# Substitutions in an antibody Fv against a halobacterial HPr phosphocarrier

Our target is an HPr-family phosphocarrier from Halobacteria, possibly one domain of it: MERTVTVVPEAGLHARPASKLVQTANRFDADVSIGRANDGDDGLVRADSMLSVSGLNVGHGESVRVVAEGAEAADALDAVCDLLTSEVEEGKESESDDTESADDGGDPT

Our starting Fv, numbered sequentially along each chain, with H: and L: marking its residues and target residues left unprefixed: VH: EVQLQQSGAELVRPGASVKLSCTASGFTITKLNIHWVKQRPEQGLEWIGRILVSNGRTEYDPSFQGKATITADTSSNTAYLELSSLTSEDTAVYYCTRKASVGGELRIYWGQGTSVTVSS VL: DIQMTQSPASLSASVGETVTITCRASGNIFNLLAWYQQKQGKSPQLLVYNADELADGVPSRFSGSGSGTQYSLKINSLQPEDFGSYYCQHQVENYRMTFGGGTKLEVK

Backbone model:
């Protein structure tokens, strides 16, 4: 069972969004694969592979094909595709929210 | 009642083969991923492999290639693990396991385990 | 392959103590880490998944944390039923379940 969606978040599918996708797919009893819409079956990678998913280099506005097999394939497709098409997570979190501890005394020993 | 019921204990000789069963109760295995895990006495857990029952696709840990064969029979609602050319290193408890998303929460169901003892 | 190193291999503690068990991965596992409890003679049971999400029915004295290559399971105020073995596990490649070597938690 499969679905093609356009990636909505501005961040696309790089390392951090890819890890969220893998975490989401891994909650279900389903074999999930993803690829660029025009790359055919040879372009599909397993959604349990962080390196392969991030290596797709999918950006905002690009179309992806999501393929799922197994008992929870429909639920896995819904969850993965909702993640890919959700504008709710705009990435308004500043990179500065994860500031390094300034109180290390300047000596890591 | 959702259960994975495994076959009983096996005492076998070196060089023989054994076929362990894992029968689903309260659900069907037709579309499930069924995993097999080995635990030797006083040791940790080792993943053997899995089968996607709907299409028969299998994956094995490289250390179990040629040792283990995973199959399923949807008519009996049963998955199988066959172990060949048994040695003392195959003495272990073998578990079948599956996952499910229940009410949005991850659940992992384990069989009770099957003890295999390889003795000369 | 990403390997898991679990420590300590064994741990003695008293009821009421707080203990921490650690898993280190040989590469980034992106919080795709689970913790299991196994009591003597029983099947493993899921405690935590995705590094910090408690499984249904698990007491709140259990908590998971970590990121990248370093992860921990913390048990606050140990109860008698908490003694047994604990395993971490990741599933970041090929549907493979990769387990740590385990920690045996024994009563002091």
């Amino acid at each position: 069972m499969e679905r093609t969606v356009t990636v909505v978040p501005e961040a696309g599918l790089h390392a951090r969004p890819a890890s969220k996708l893998v975490q989401t797919a891994n909650r279900f009893d389903a074999d999930v694969s993803i690829g660029r819409a025009n790359d055919g079956d040879d372009g599909l990678v397993r959604a349990d592979s962080m390196l392969s998913v991030s290596g797709l280099n999918v950006g905002h506005g690009e179309s992806v094909r999501v393929v799922a097999e197994g008992a929870e394939a429909a639920d896995a497709l819904d969850a993965v595709c909702d993640l890919l098409t959700s504008e709710v997570e705009e990435g308004k979190e500043s990179e500065s929210d994860d500031t390094e501890s300034a109180d290390d005394g300047g000596d890591p020993t | 009642e959702v259960q994975l019921q495994q076959s009983g204990a096996e005492l076998v000789r070196p060089g023989a083969s054994v076929k362990l069963s894992c029968t689903a109760s309260g659900f069907t295995i037709t579309k499930l991923n069924i995993h097999w895990v080995k635990q030797r006495p006083e040791q940790g857990l080792e993943w053997i492999g899995r089968i996607l029952v709907s299409n028969g696709r299998t994956e094995y840990d490289p250390s179990f290639q040629g040792k283990a064969t995973i199959t399923a029979d949807t008519s009996s609602n049963t998955a199988y693990l066959e172990l060949s050319s048994l040695t003392s290193e195959d003495t272990a408890v073998y578990y079948c396991t599956r996952k499910a998303s229940v009410g949005g929460e991850l659940r992992i169901y384990w069989g009770q385990g099957t003890s295999v003892t390889v003795s000369s | 392959d990403i390997q898991m190193t679990q420590s300590p291999a064994s741990l003695s503690a008293s009821v009421g103590e707080t203990v921490t068990i650690t898993c280190r991965a040989s590469g980034n596992i992106f919080n795709l880490l689970a913790w299991y409890q196994q009591k003597q003679g029983k099947s493993p049971q899921l405690l935590v998944y995705n590094a910090d999400e408690l499984a249904d029915g698990v007491p709140s004295r259990f908590s998971g944390s970590g990121s990248g290559t370093q992860y921990s399971l913390k048990i606050n105020s140990l109860q008698p039923e908490d003694f047994g073995s604990y395993y971490c596990q990741h599933q970041v490649e090929n549907y493979r379940m990769t387990f740590g070597g385990g920690t045996k938690l024994e009563v002091k």

The structures and binding effects that follow may be plausible, but all are computed and none is measured.

1. With H:Ala100Ile, the binder is predicted to grip the target worse. The alanine, in CDR-H3, only grazes Glu72, and isoleucine merely brushes Arg27 as well. L:Phe30 trades its packing on Ser19 for a backbone hydrogen bond. A branched hydrophobe may sit poorly between two charged residues, and we keep the starting Fv as the parent.

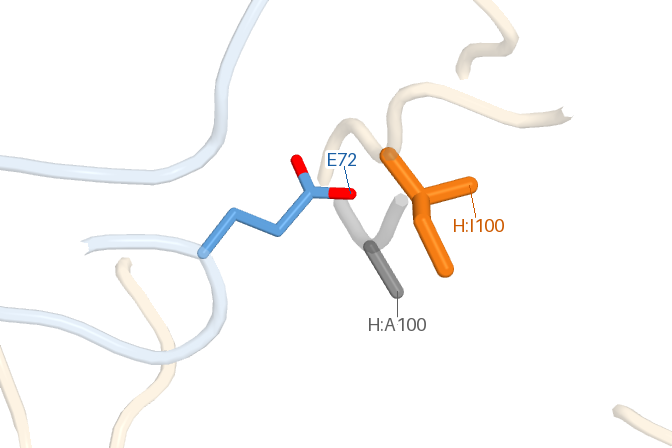
H:Ala100Ile near Glu72, with the old side chain in gray, the new one in orange and target residues in blue. Only one of the repeated predictions is pictured each time, with dashes for its possible hydrogen bonds; the discussion ignores those that don't recur across predictions.

2. In our computational screen, L:Glu93Asn leaves binding about unchanged. This CDR-L3 glutamate hardly reaches Asp48, whereas asparagine hydrogen-bonds to the backbone of Ala30 and Val32 and, through its own backbone, to Asn26. Other light-chain contacts appear too, but H:Leu52 comes off Asp31 and L:Tyr95 loses its hydrogen bond to Asp48. Gains and losses seem to cancel, and the parent stays.

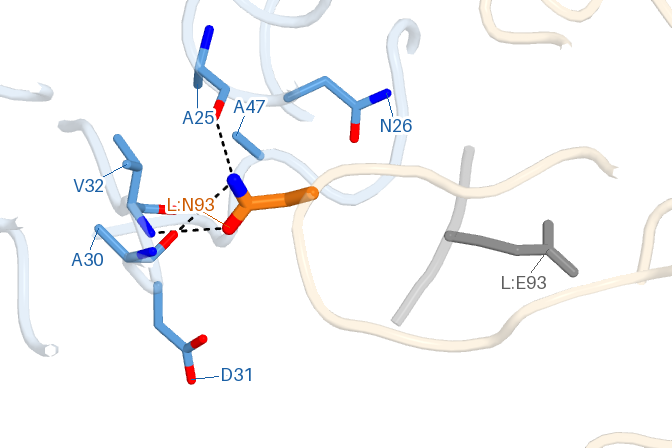
L:Glu93Asn with Ala25, Asn26, Ala30, Asp31, Val32 and Ala47, the old binder laid onto the new pose.

3. Binding-wise, the L:Val92Ile variant is predicted to be essentially unchanged. Valine lies loosely against Asp48, Ser49 and Met50. Isoleucine packs on Met50, a natural hydrophobic partner, and forms a backbone-to-backbone hydrogen bond with it. Why that brings no benefit is unclear, and we keep valine.

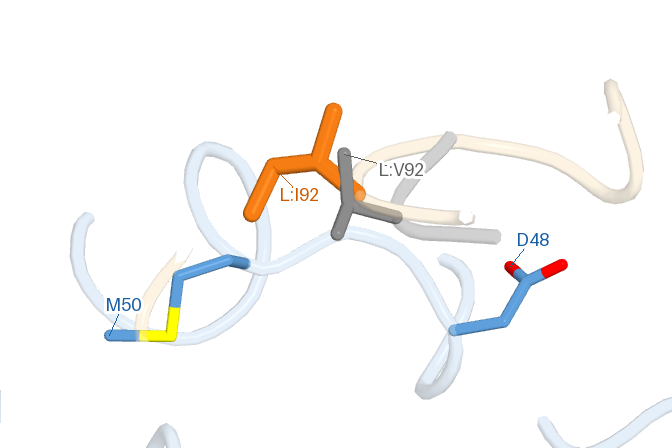
L:Val92Ile beside Asp48 and Met50.

4. In the H:Lys31Arg/H:Ser101Leu variant, predicted recognition of the target is far poorer than in the parent. There, H:Lys31 of CDR-H1 rests on Gly70 and Ala71, pairing backbones with the latter, while H:Ser101 of CDR-H3 rests on Phe28 and bonds to Glu72 through its backbone. The variant cannot be placed reliably on the target. Larger side chains may crowd these loops, but we cannot say which substitution is responsible, and we keep neither.

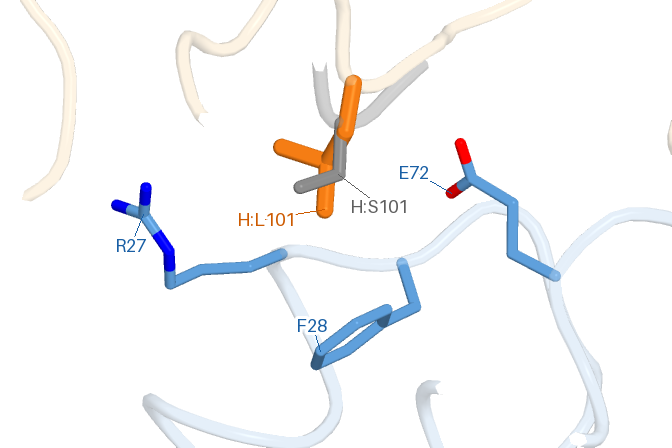
H:Ser101Leu with Arg27, Phe28 and Glu72.

5. What H:Asn33Gln/L:Tyr95Val produces is much weaker predicted binding. In the parent, H:Asn33 of CDR-H1 hydrogen-bonds to Asp29 and Asp31, and L:Tyr95 of CDR-L3 covers Asp31, Arg46 and Asp48. We get no trustworthy model of the new complex. Glutamine's extra methylene could push the amide out of register with the aspartates, though the valine could also be responsible. Both are dropped.

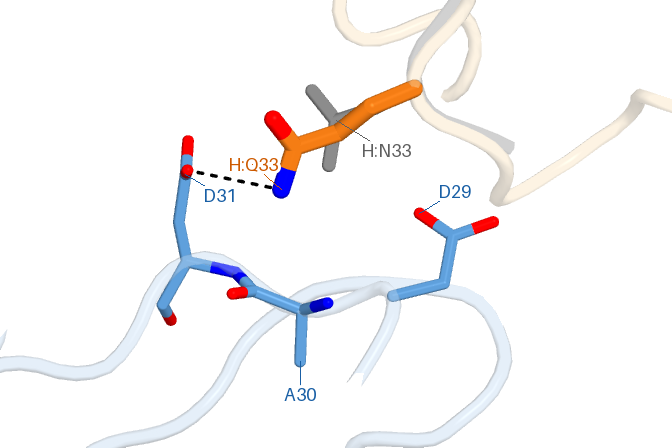
H:Asn33Gln with Asp29, Ala30 and Asp31.

6. With H:Leu32Phe/H:Lys99Ser, the binder is expected to grip the target far worse. H:Leu32 of CDR-H1 only skims Asp29 and Ala71, but H:Lys99 of CDR-H3 hydrogen-bonds to the backbone of Asn26 and Phe28 and packs on Phe28 and Asp29. Again the binding mode is uncertain. Serine is probably too short to do the lysine's work, and phenylalanine may be too bulky. We cannot separate the two, and the parent stands.

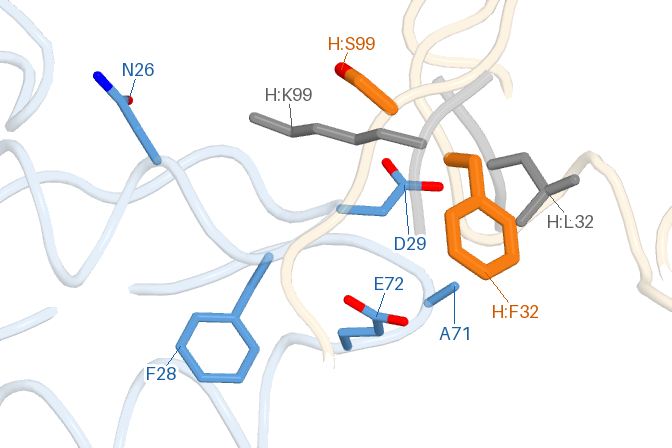
H:Lys99Ser and H:Leu32Phe with Asn26, Phe28, Asp29, Ala71 and Glu72, the variant laid onto the earlier design's pose.

7. Our screen predicts that H:Ser101Met weakens binding. Methionine retains the serine's contact with Phe28 and its backbone bond to Glu72, and adds packing on Arg27 and Glu72. H:Leu52 also gains Glu69, but H:Lys99 no longer packs on Phe28. Together with design 4, this suggests that a large hydrophobe here disturbs its neighbors, so serine stays.

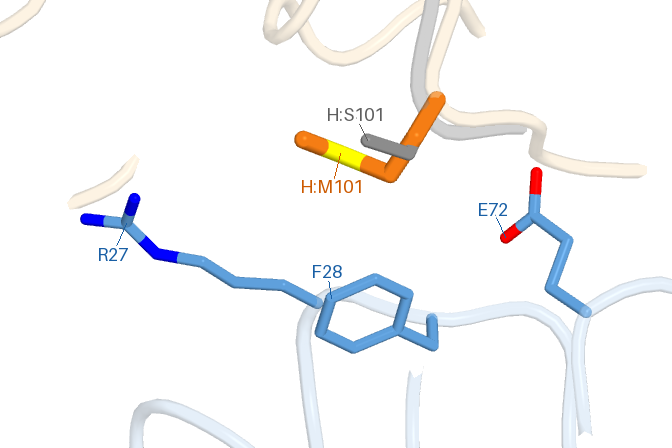
H:Ser101Met with Arg27, Phe28 and Glu72.

8. Binding-wise, the L:Glu93Asp/L:Tyr95Pro variant is predicted to be improved. Neither new residue does much directly: aspartate grazes Ser49 instead of Asp48, and proline gives up the tyrosine's broad contacts to just brush Arg46. Their neighbors engage instead, L:Val92 pairing backbones with Met50, and L:Asn94 bonding to Asn26 and packing on Asp48. Proline may set CDR-L3 in a better shape, although the credit belongs to the pair. This becomes the parent.

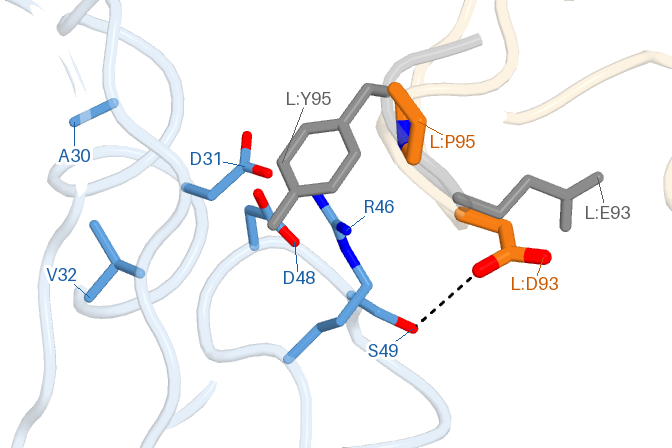
L:Tyr95Pro and L:Glu93Asp with Ala30, Asp31, Val32, Arg46, Asp48 and Ser49.

9. In the L:Asn94Gly variant, modelled recognition is improved over the parent. The asparagine packs on and hydrogen-bonds to both Asn26 and Asp48, and its backbone bonds to Arg46. Glycine replaces all that with a backbone-to-backbone bond to Asp48. With no side chain and more torsional freedom, it probably lets the loop lie closer or with less strain. We carry it forward.

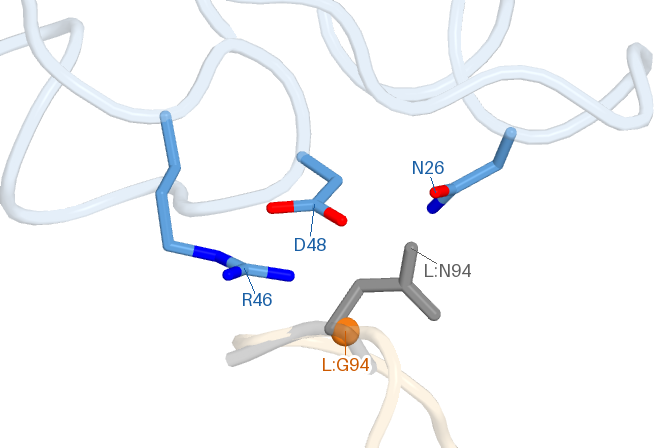
L:Asn94Gly with Asn26, Arg46 and Asp48.

10. What H:Leu32Ile/L:Phe30Ile produces is far weaker computed binding. At H:32, isoleucine skims Asp29 and Ala71 just as leucine does. At L:30, in CDR-L1, the phenylalanine packs on Met50, while isoleucine also reaches Ser19 and Val22 and bonds through its backbone to Gln23. H:Arg98 even gains a salt bridge to Asp29. These contacts do not explain the loss, and we keep neither substitution.

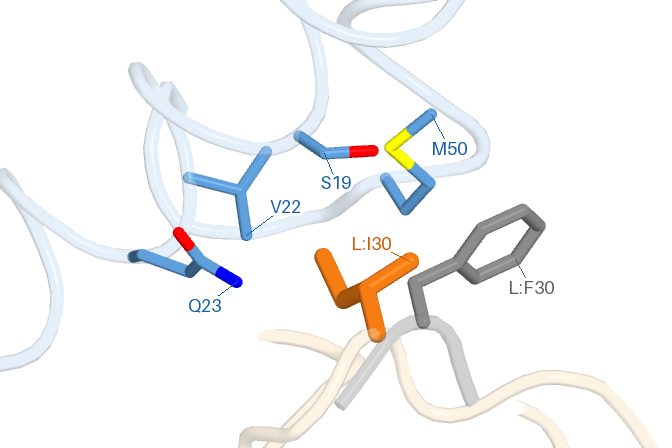
L:Phe30Ile with Ser19, Val22, Gln23 and Met50.

11. With H:Leu32Ala/L:Gln91Lys, the binder is predicted to grip the target better. The alanine stays as peripheral as the leucine. In CDR-L3, however, a glutamine that hardly meets Asn26 and Asp48 becomes a lysine that hydrogen-bonds to Asn26, through side chain and backbone, and forms a salt bridge with Asp48. H:Ser101 gains Arg27, and H:Arg98 bridges to Asp29, as it also does in design 10. A long cation beside an aspartate is the likelier explanation, but neither substitution is tested alone. Both enter the parent.

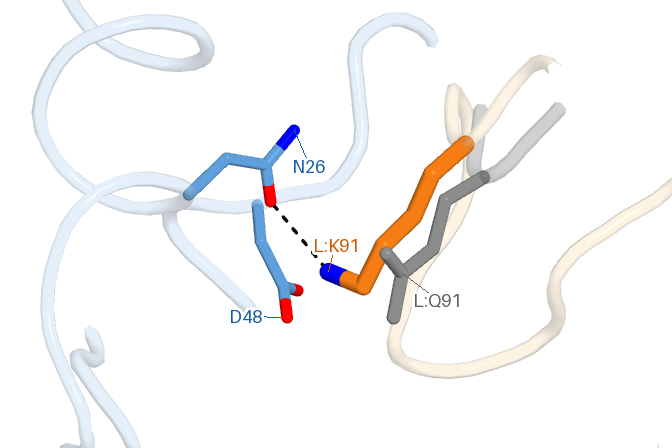
L:Gln91Lys with Asn26 and Asp48.

12. In our computational screen, the reversion L:Gly94Asn weakens binding. Asparagine again bonds to Asn26 and Arg46 and packs on Asp48, but the glycine's backbone pairing with Asp48 goes. L:Lys91 also loses its bonds to Asn26, and H:Lys99 its bond to the Phe28 backbone. The amide may compete for Asn26, on top of whatever cost it carries in design 9. Glycine stays.

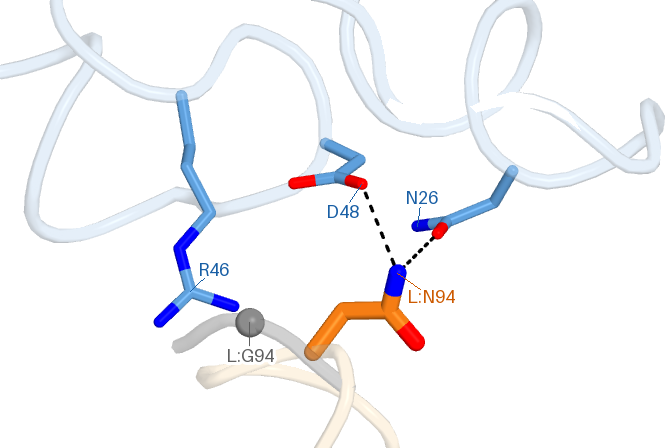
L:Gly94Asn with Asn26, Arg46 and Asp48.

13. For binding, the H:Asn55Ser/H:Glu59Asp variant is predicted to be about level with the parent. Shortening these CDR-H2 side chains removes the H:55 hydrogen bond to Glu69 and the H:59 salt bridge to Arg46, and H:Asn33 lets go of Asp31. Such polar pairs may earn little once we pay for stripping away their water. The parent stands.

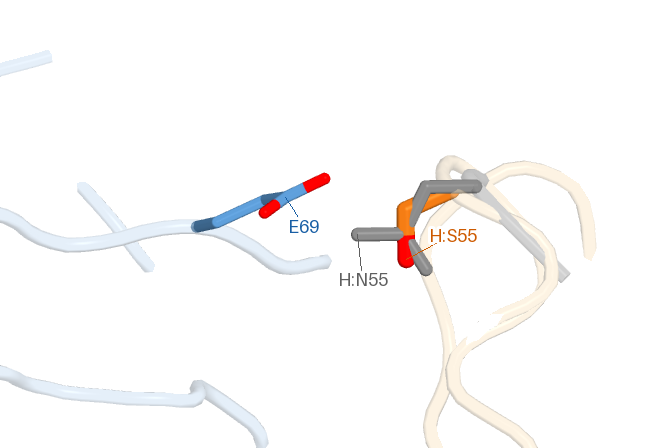
H:Asn55Ser beside Glu69.

14. In the L:Phe30His/L:Asn31Asp variant, predicted recognition roughly equals the parent's. Histidine packs on Met50 as phenylalanine does, and aspartate, like asparagine, only brushes Gln23. This part of CDR-L1 seems to accept a more polar ring and a nearby charge, but we keep the parent.

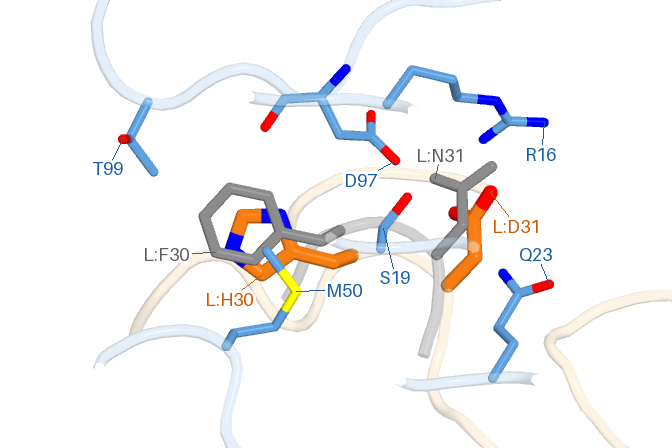
L:Phe30His and L:Asn31Asp with Arg16, Ser19, Gln23, Met50, Asp97 and Thr99.

15. What H:Lys31Ser produces is essentially unaltered predicted binding. Serine preserves the packing on Gly70 and Ala71 and the backbone pairing with Ala71, although H:Lys99 loses its bond to the Phe28 backbone. The contact at H:31 apparently needs neither the lysine's length nor its charge. The parent is retained.

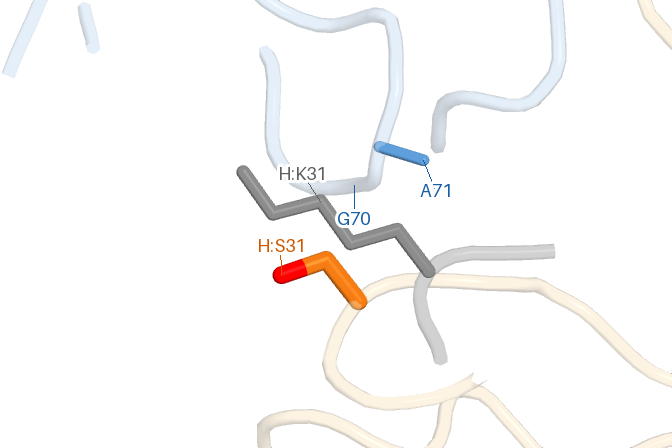
H:Lys31Ser with Gly70 and Ala71.

16. With L:Asp52Glu, the binder is expected to grip the target about the same. Neither side chain at this CDR-L2 position makes a lasting contact with the target, so an extra methylene with the same charge presumably has nothing to act on. We keep aspartate.

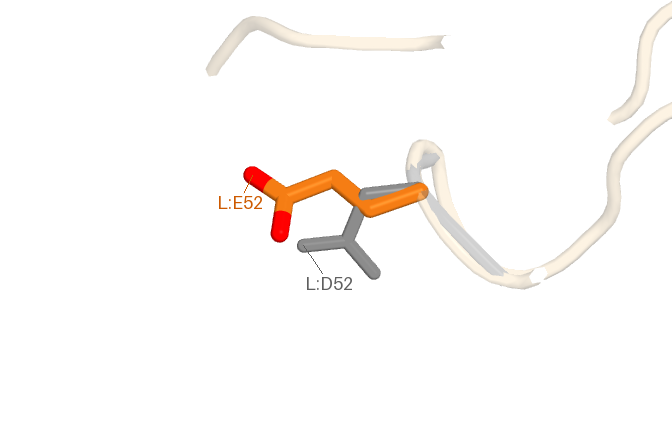
L:Asp52Glu, the old binder laid onto the new pose, with no target residue close enough to draw.

The best overall is design 11, which carries H:Leu32Ala/L:Gln91Lys/L:Glu93Asp/L:Asn94Gly/L:Tyr95Pro. It is predicted to bind far better than the starting Fv, and its interface is modelled with confidence.

Its sequence is: VH: EVQLQQSGAELVRPGASVKLSCTASGFTITKANIHWVKQRPEQGLEWIGRILVSNGRTEYDPSFQGKATITADTSSNTAYLELSSLTSEDTAVYYCTRKASVGGELRIYWGQGTSVTVSS VL: DIQMTQSPASLSASVGETVTITCRASGNIFNLLAWYQQKQGKSPQLLVYNADELADGVPSRFSGSGSGTQYSLKINSLQPEDFGSYYCQHKVDGPRMTFGGGTKLEVK

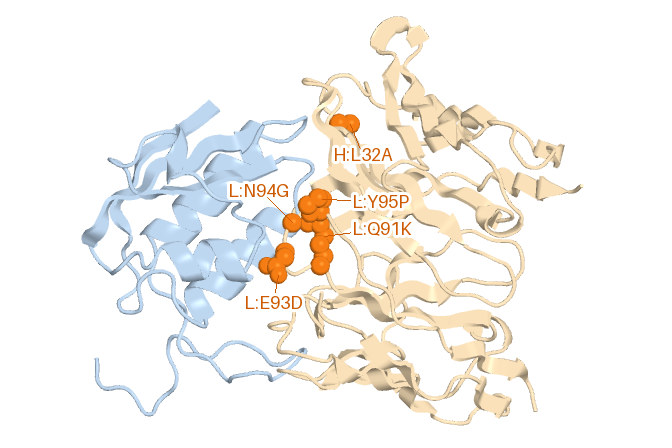
The whole final complex, target in pale blue and binder in pale orange, with side chains that differ from the start as orange spheres.

So what does this target want? The predictions favor a CDR-L3 that lies close along Asp48 to Leu51. L:Val92 and L:Gly94 pair backbones with Met50 and Asp48, and in the final model L:Asp93 bonds to Ser49 and the backbone of Met50 and Leu51. Glycine at L:94 has the cleanest support, since it beats asparagine in both directions. Proline at L:95 and a lysine at L:91, reaching Asn26 and Asp48, are each favored as part of a pair.

On the heavy chain, the models meet Asp29 and Asp31 with hydrogen-bond donors and cations: H:Asn33, H:Arg50, H:Arg57 and H:Arg98. H:Lys99 reaches the backbone of Asn26 and Phe28. We would preserve H:Asn33 and H:Lys99, though each is changed only alongside another substitution. On the light chain, a ring at L:30 and leucine at L:32 cover Met50. Positions H:31, H:55, H:59, L:31 and L:52 tolerate at least some change.

The predictions favor small residues at H:100 and H:101, and tentatively at H:32, and they argue against large hydrophobes beside Arg27, Phe28 and Glu72. They also warn against adding contacts for their own sake, because on this surface a larger side chain can touch more and still be predicted to bind worse.